Q: The target is a MarR family DNA-binding transcriptional regulator from Reichenbachiella, or possibly one domain of it. Its sequence is: MKEELIDDKICKFTDCLEALMMKMQEADNTCVELSKDISKRDFAVLIFVGKNHDVIMRDIAMYLGIPVSTTTGVIDKLVEKGYLKRYHSKEDRRTIKIGLSKFGLDSYNLLQSTLHHMGGAMLAGLSEKEQTELIHLMERVAANLVNYVPTAK

The starting design is a 69-residue minibinder: STPDERMEELARRVGEKVIALAEKIRKNPDASEEDRQKLRFLVHQYLVLAEILGDDEAGAEIRAYVADL

The two are predicted to dock like this:
Amino acid sequence: MKEELIDDKICKFTDCLEALMMKMQEADNTCVELSKDISKRDFAVLIFVGKNHDVIMRDIAMYLGIPVSTTTGVIDKLVEKGYLKRYHSKEDRRTIKIGLSKFGLDSYNLLQSTLHHMGGAMLAGLSEKEQTELIHLMERVAANLVNYVPTAK
Amino acid sequence: STPDERMEELARRVGEKVIALAEKIRKNPDASEEDRQKLRFLVHQYLVLAEILGDDEAGAEIRAYVADL
Repeated sequence: MKEELIDDKICKFTDCLEALMMKMQEADNTCVELSKDISKRDFAVLIFVGKNHDVIMRDIAMYLGIPVSTTTGVIDKLVEKGYLKRYHSKEDRRTIKIGLSKFGLDSYNLLQSTLHHMGGAMLAGLSEKEQTELIHLMERVAANLVNYVPTAK
Repeated sequence: STPDERMEELARRVGEKVIALAEKIRKNPDASEEDRQKLRFLVHQYLVLAEILGDDEAGAEIRAYVADL
């Protein structure tokens, strides 16, 4: 059998990415008492709703890549657990929007602060120029990944 | 329970973990860098919870408790 040629830079990049992902997962598992109550998908919903205004069910379904009917169940559970709330649109009272409850907002702030603290540790020891260049490159890489994703979803 | 009561309970649980890990490190001065990094993350989480709750005294107390580490 022929061995496949593997670009050394691709291997180094994926090794680095794997190491970062493992470290981020480890922090979540050891530091967040919230994980006893809600899943990683639930955290993703919390972050999405916290970062966006005027969120409707369809937005969350698109974000998660799942049907609206399944998303309804996810949201119902998070509302029941006191993380999310439903409210009527000021512009159209027939439109139901999804927002953070008080506890949801506090939980979101805790999660964001944890990520920011880890981000600061990762950037430590890099010059200002290196940090700016890294962020710019990471944005470009992330855009490539989004554009590459197959339509299999 | 109220949103604040739930957040207070979360802070209490995180604080217990800070104390337990700090005491583990004190008993084993050659403790791994991983344990020391984990303690720093737990302390940060506790400080954020104290800020959310408006409990500056709790934040100051935990900082003082771990100052030698």

Where does it sit on the target?

A: On a mostly helical site. Binder helix 1 lies against the target's E33, L34, D37, K102 and F103, while helix 2 runs along D106, L110, S113, H117 and M118 and reaches a loop at C31. All structures and outcomes here are computed predictions, not measurements. Each variant is compared with the parent sequence, meaning the best design so far.

Q: Does the variant with K to Y at position 38 and L to F at position 42 bind less well than the parent sequence?

A: Yes, it is predicted to bind less well. Both helix 2 residues originally graze the target's T30. Y38 brushes E26 instead, and F42 rests more fully against T30. That closer contact doesn't explain the loss, and neither swap can be blamed alone.

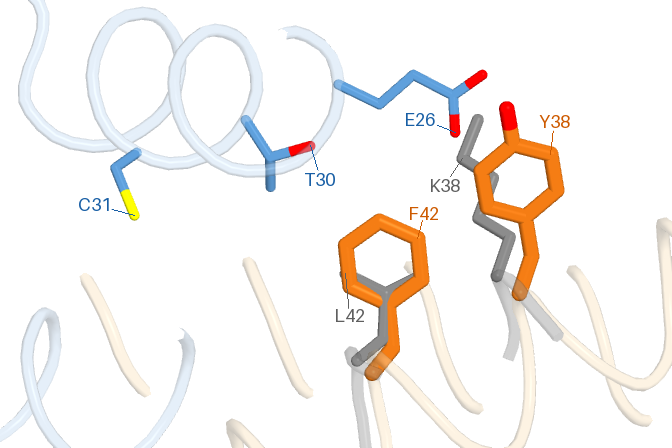
K to Y at position 38 and L to F at position 42, with old side chains gray, new ones orange, and target residues E26, T30 and C31 blue. Throughout, dashed lines are the polar contacts of just the one model drawn; the discussion ignores those that don't recur across predictions.

Q: Does R to T at position 13, with V to R at position 48, improve binding?

A: No, modelled binding worsens. T13 still touches the target's E33, and R48 still meets L110 and S113, but binder H44 loses its hydrogen bond to the S113 backbone. A long, charged arginine may fit poorly beside the nonpolar L110.

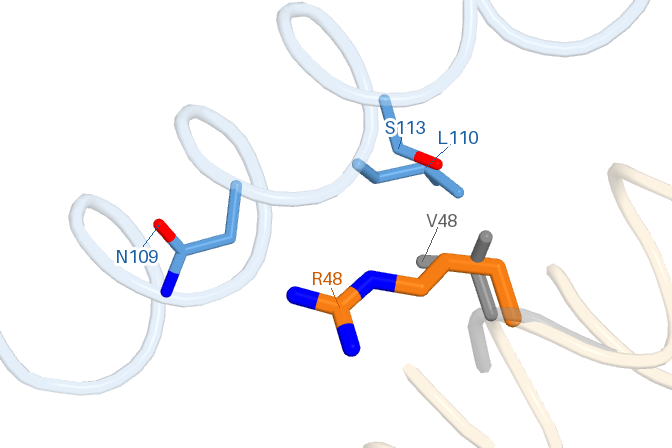
V to R at position 48, with target residues N109, L110 and S113.

Q: Does E to K at position 8, with L to I at position 10, impair binding?

A: No, predicted binding is about the same, so the parent sequence stays. Position 8 has no lasting target contact either way, while I10 keeps E33 and trades L34 for F103. Elsewhere, new contacts with the target's N29 and A121 may offset the loss of binder H44's bond to the S113 backbone.

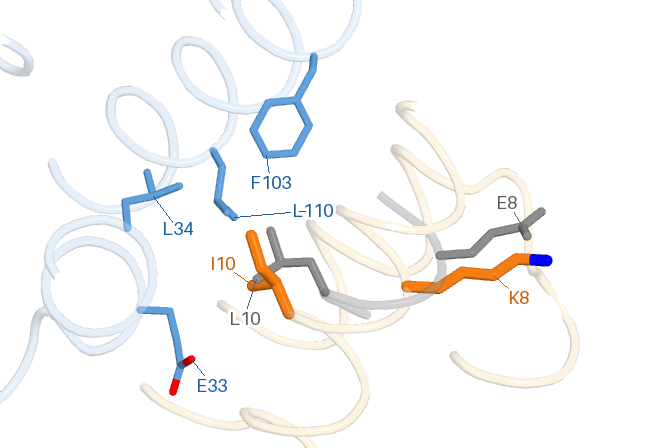
E to K at position 8 and L to I at position 10, with target residues E33, L34, F103 and L110.

Q: Should L to I at position 49 be avoided?

A: No, it boosts predicted binding, and I49 joins the parent sequence. Both side chains lie against the target's L110, so the contacts don't explain the gain. Isoleucine branches closer to the backbone and may fit that nonpolar surface more snugly.

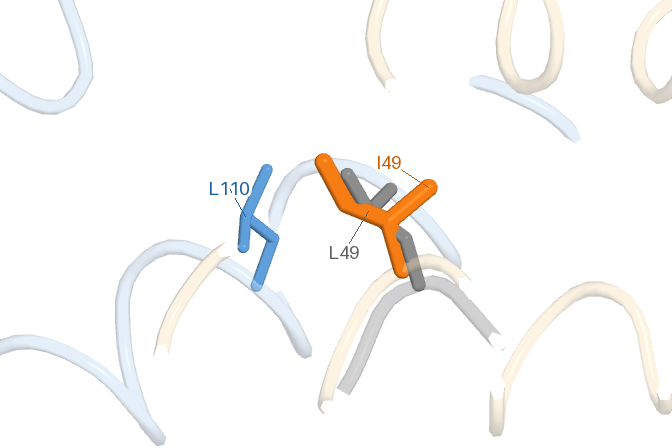
L to I at position 49, with target residue L110.

Q: Does D to T at position 4 weaken or strengthen binding?

A: It weakens computed binding. D4, early in helix 1, sits near the target's similarly charged D106, whereas T4 has no stable partner. Removing a repulsion ought to help, so the local contacts give no explanation, though binder L10 also loses the contact it now has with F103.

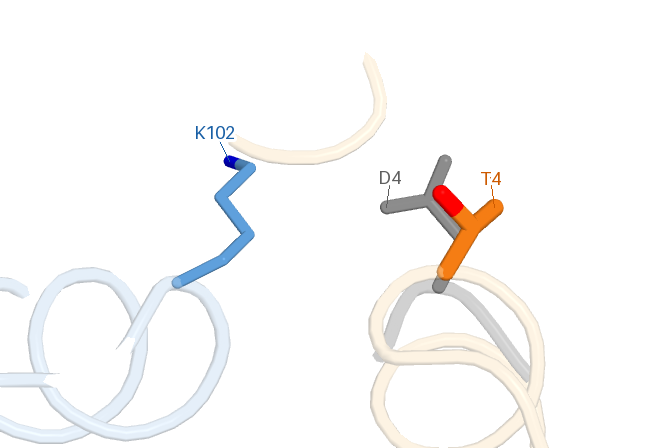
D to T at position 4, with target residue K102.

Q: Does the variant with P to I at position 3 and L to F at position 10 bind less well?

A: Yes, far less well in the prediction. Both helix 1 positions keep the target's F103, but I3 loses K102, and F10 loses E33 while retaining L34. The more compact originals may follow this surface better, though the two effects can't be separated.

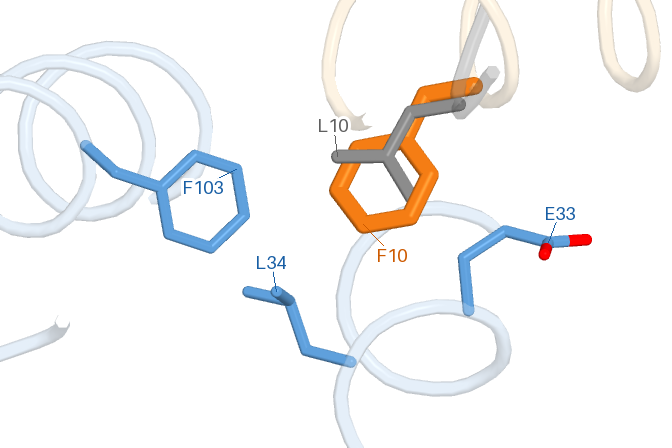
L to F at position 10, with target residues E33, L34 and F103.

Q: Does D to L at position 4, with I to F at position 52, improve binding?

A: No, predicted binding is much worse. In the parent sequence, D4 is near the target's D106 and I52 nestles against D106 and L110. The variant can't be placed reliably, so its contacts are unknown. A rigid ring may be too bulky at position 52, but losing D4 could also matter.

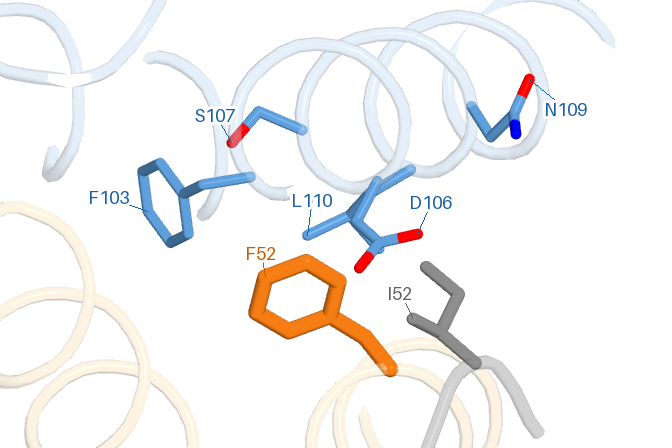
I to F at position 52, with target residues F103, D106, S107, N109 and L110.

Q: Does R to K at position 6, with Q to V at position 45, impair binding?

A: Yes, modelled binding is impaired. K6 keeps contact with the target's F103 and a hydrogen bond to the K81 backbone, but lacks arginine's salt bridge to D37. Arginine's branched tip may be what serves both polar partners at once. V45 gives up T30 and C31 and only skims L110 and T114, while binder L10 loses F103.

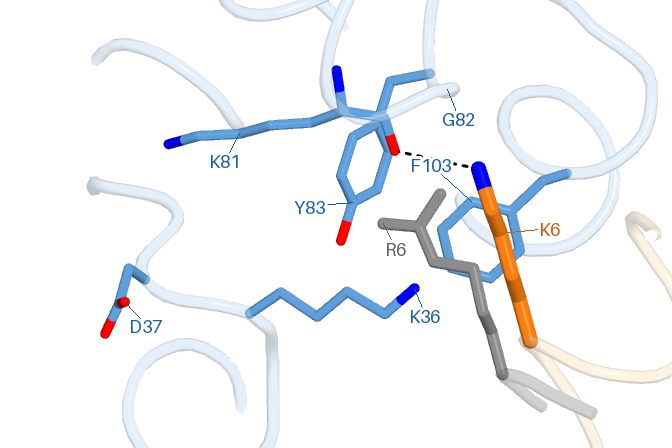
R to K at position 6, with target residues including D37, K81 and F103.

Q: Should D to E at position 4, together with E to K at position 9, be avoided?

A: Yes, predicted binding drops sharply. E4 brushes the target's K102 instead of sitting near D106, and position 9 makes no consistent contact before or after. Such small contact changes don't account for so large a loss.

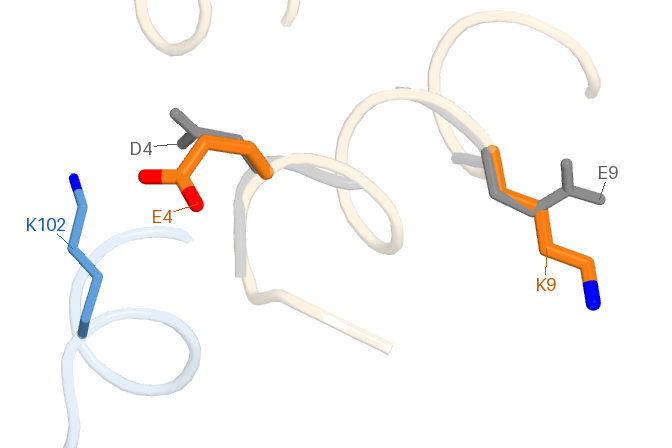
D to E at position 4 and E to K at position 9, with target residue K102.

Q: Does I to F at position 49, with I to Y at position 52, weaken or strengthen binding?

A: It greatly weakens expected binding. Both isoleucines press on the target's L110, and I52 also meets D106. No dependable arrangement emerges for the variant, perhaps because two aromatic rings a helical turn apart crowd that surface.

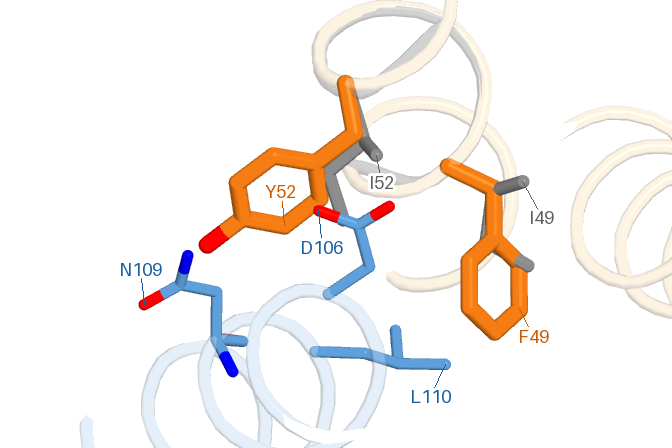
I to F at position 49 and I to Y at position 52, overlaid on the parent's pose, with target residues D106, N109 and L110.

Q: Does the variant with Q to R at position 45 bind less well than the parent sequence?

A: Yes, it is predicted to bind far less well. Q45 lies against the target's loop at T30 and C31. R45 keeps only C31, and binder R6 loses its salt bridge to D37, suggesting that the longer, charged side chain disturbs how the binder sits.

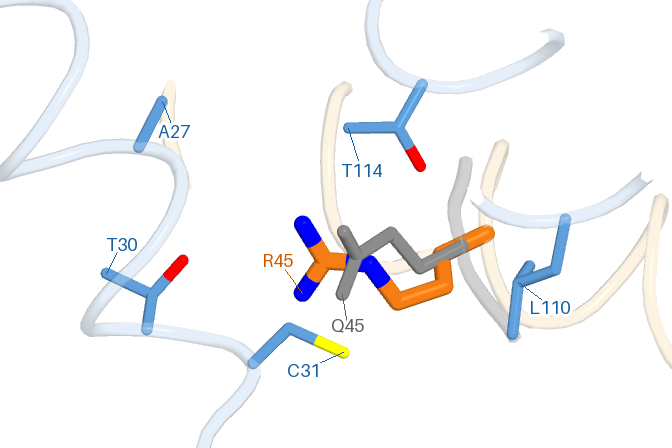
Q to R at position 45, with target residues A27, T30, C31, L110 and T114.

Q: Does L to H at position 10, with V to L at position 14, improve binding?

A: No, computed binding is far worse, and the variant's placement is too uncertain to read contacts from. In the parent sequence, L10 meets the target's E33, L34 and F103, while V14 just reaches E33. Polar histidine may suit that largely oily patch poorly, though extra bulk at position 14 could contribute.

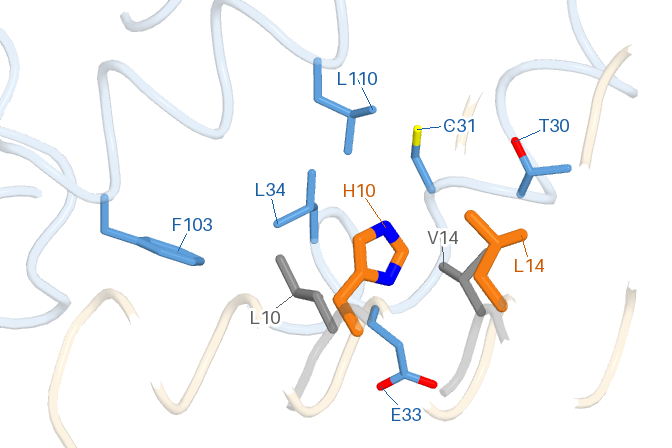
L to H at position 10 and V to L at position 14, with target residues including E33, L34 and F103.

Q: Does L to N at position 42 impair binding?

A: Yes, predicted binding suffers. L42 now rests on the target's T30, whereas N42 only grazes N29, and binder L10 loses both L34 and F103. Leucine's nonpolar contact with the loop may help keep both helices seated.

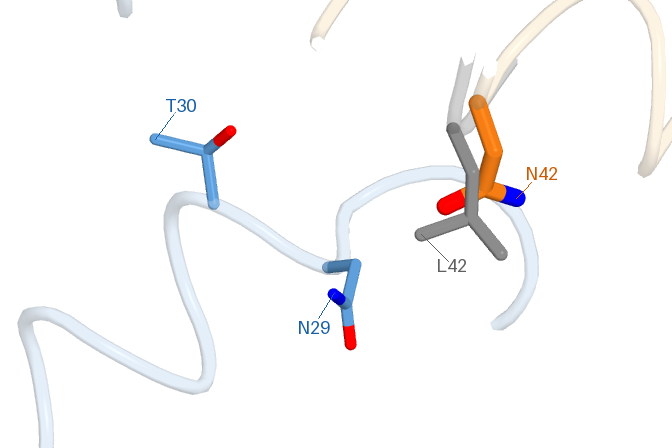
L to N at position 42, with target residues N29 and T30.

Q: Should D to E at position 4 be avoided on its own?

A: Yes, modelled binding drops. E4 again trades the target's D106 for a faint touch on K102, and binder L10 loses F103. Keeping the negative charge is apparently not enough. The earlier pair fares worse still, suggesting that K9 adds a cost there.

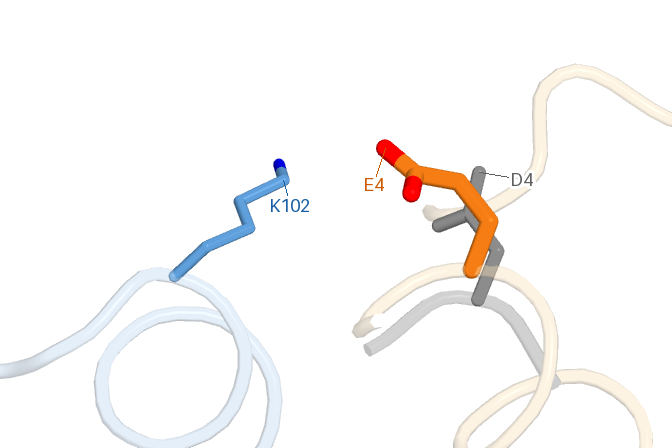
D to E at position 4, with target residue K102.

Q: Does V to T at position 48, with I to M at position 62, weaken or strengthen binding?

A: It strengthens predicted binding, and both swaps enter the parent sequence. Threonine is about valine's size, so it keeps the target's L110 while its hydroxyl forms a hydrogen bond with S113. Binder Q45 gains a hydrogen bond to T30, though L10 loses F103. Position 62, in helix 3, has no persistent target contact either way, making T48 the likelier, though unproven, cause.

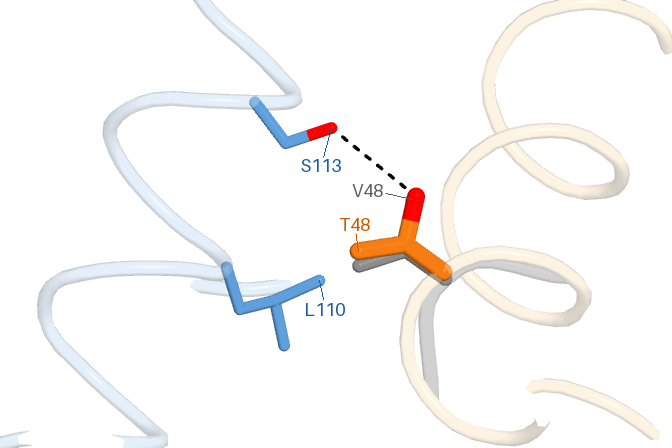
V to T at position 48, with target residues L110 and S113.

Q: Does the variant with I to E at position 19 and F to M at position 41 bind less well?

A: No, it is predicted to bind better, and both swaps are kept. M41 retains the target's H117 and M118 and exchanges A27 for T114, perhaps because a flexible chain follows that helix better than a ring. Binder T48 settles against S113, while Q45 loses its bond to T30. Position 19 has no regular target partner before or after, but its contribution can't be excluded.

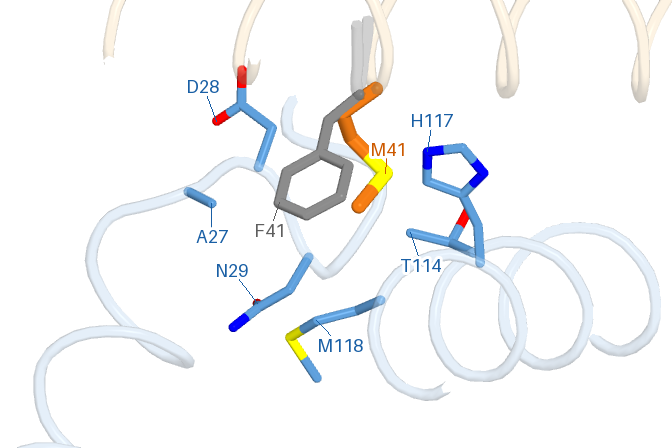
F to M at position 41, with target residues including A27, T114, H117 and M118.

Q: Does D to I at position 4 improve binding?

A: No, it makes computed binding much worse. I4 has no firm target contact, the like-charge pairing with D106 disappears, and binder R13 gains a salt bridge to E33. None of that explains the loss. Since every replacement tried here fares worse, aspartate's particular shape and charge may suit the start of helix 1.

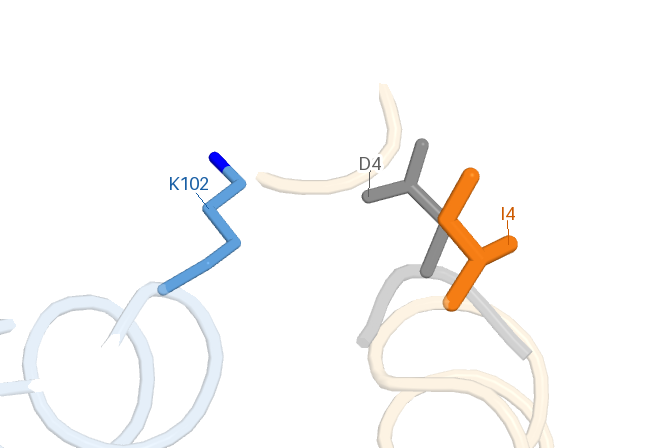
D to I at position 4, with target residue K102.

Q: Which design comes out best overall?

A: The one carrying E19, M41, T48, I49 and M62. It is predicted to bind far better than the start, with a confidently modelled interface. Its sequence is: STPDERMEELARRVGEKVEALAEKIRKNPDASEEDRQKLRMLVHQYLTIAEILGDDEAGAEMRAYVADL

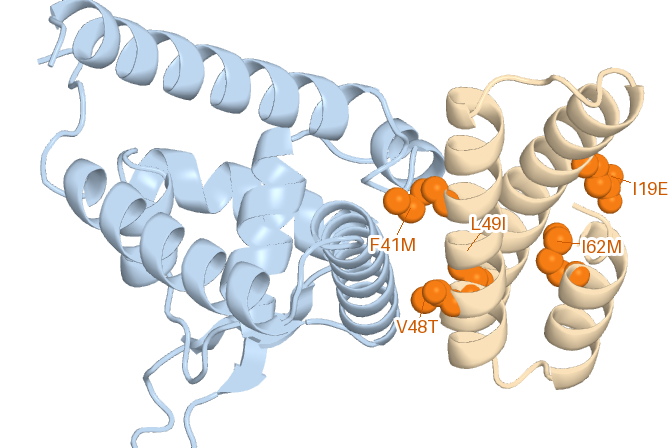
The final complex, with the target pale blue, the binder pale orange, and side chains that differ from the start as orange spheres.

Q: What does this target want from a binder?

A: On helix 1, the predictions favor nonpolar P3, M7 and L10 around the target's F103, with isoleucine apparently tolerated at position 10. Basic residues flank them, R6 pairing with the target's D37 and K17 with E33. Aspartate is preferred at position 4, for reasons the contacts don't reveal.

On helix 2, they favor isoleucines at positions 49 and 52 against the target's L110, hydrogen bonds from H44 and T48 to S113, and flexible M41 against T114, H117 and M118, although T48 and M41 each arrive with a second swap. Nonpolar L42 and neutral, polar Q45 suit the target's loop.

They disfavor replacing D4, asparagine at position 42 and arginine at 45. Paired swaps also argue, less directly, against aromatic rings at positions 10, 49 and 52, lysine at 6 or 9, and arginine at 48.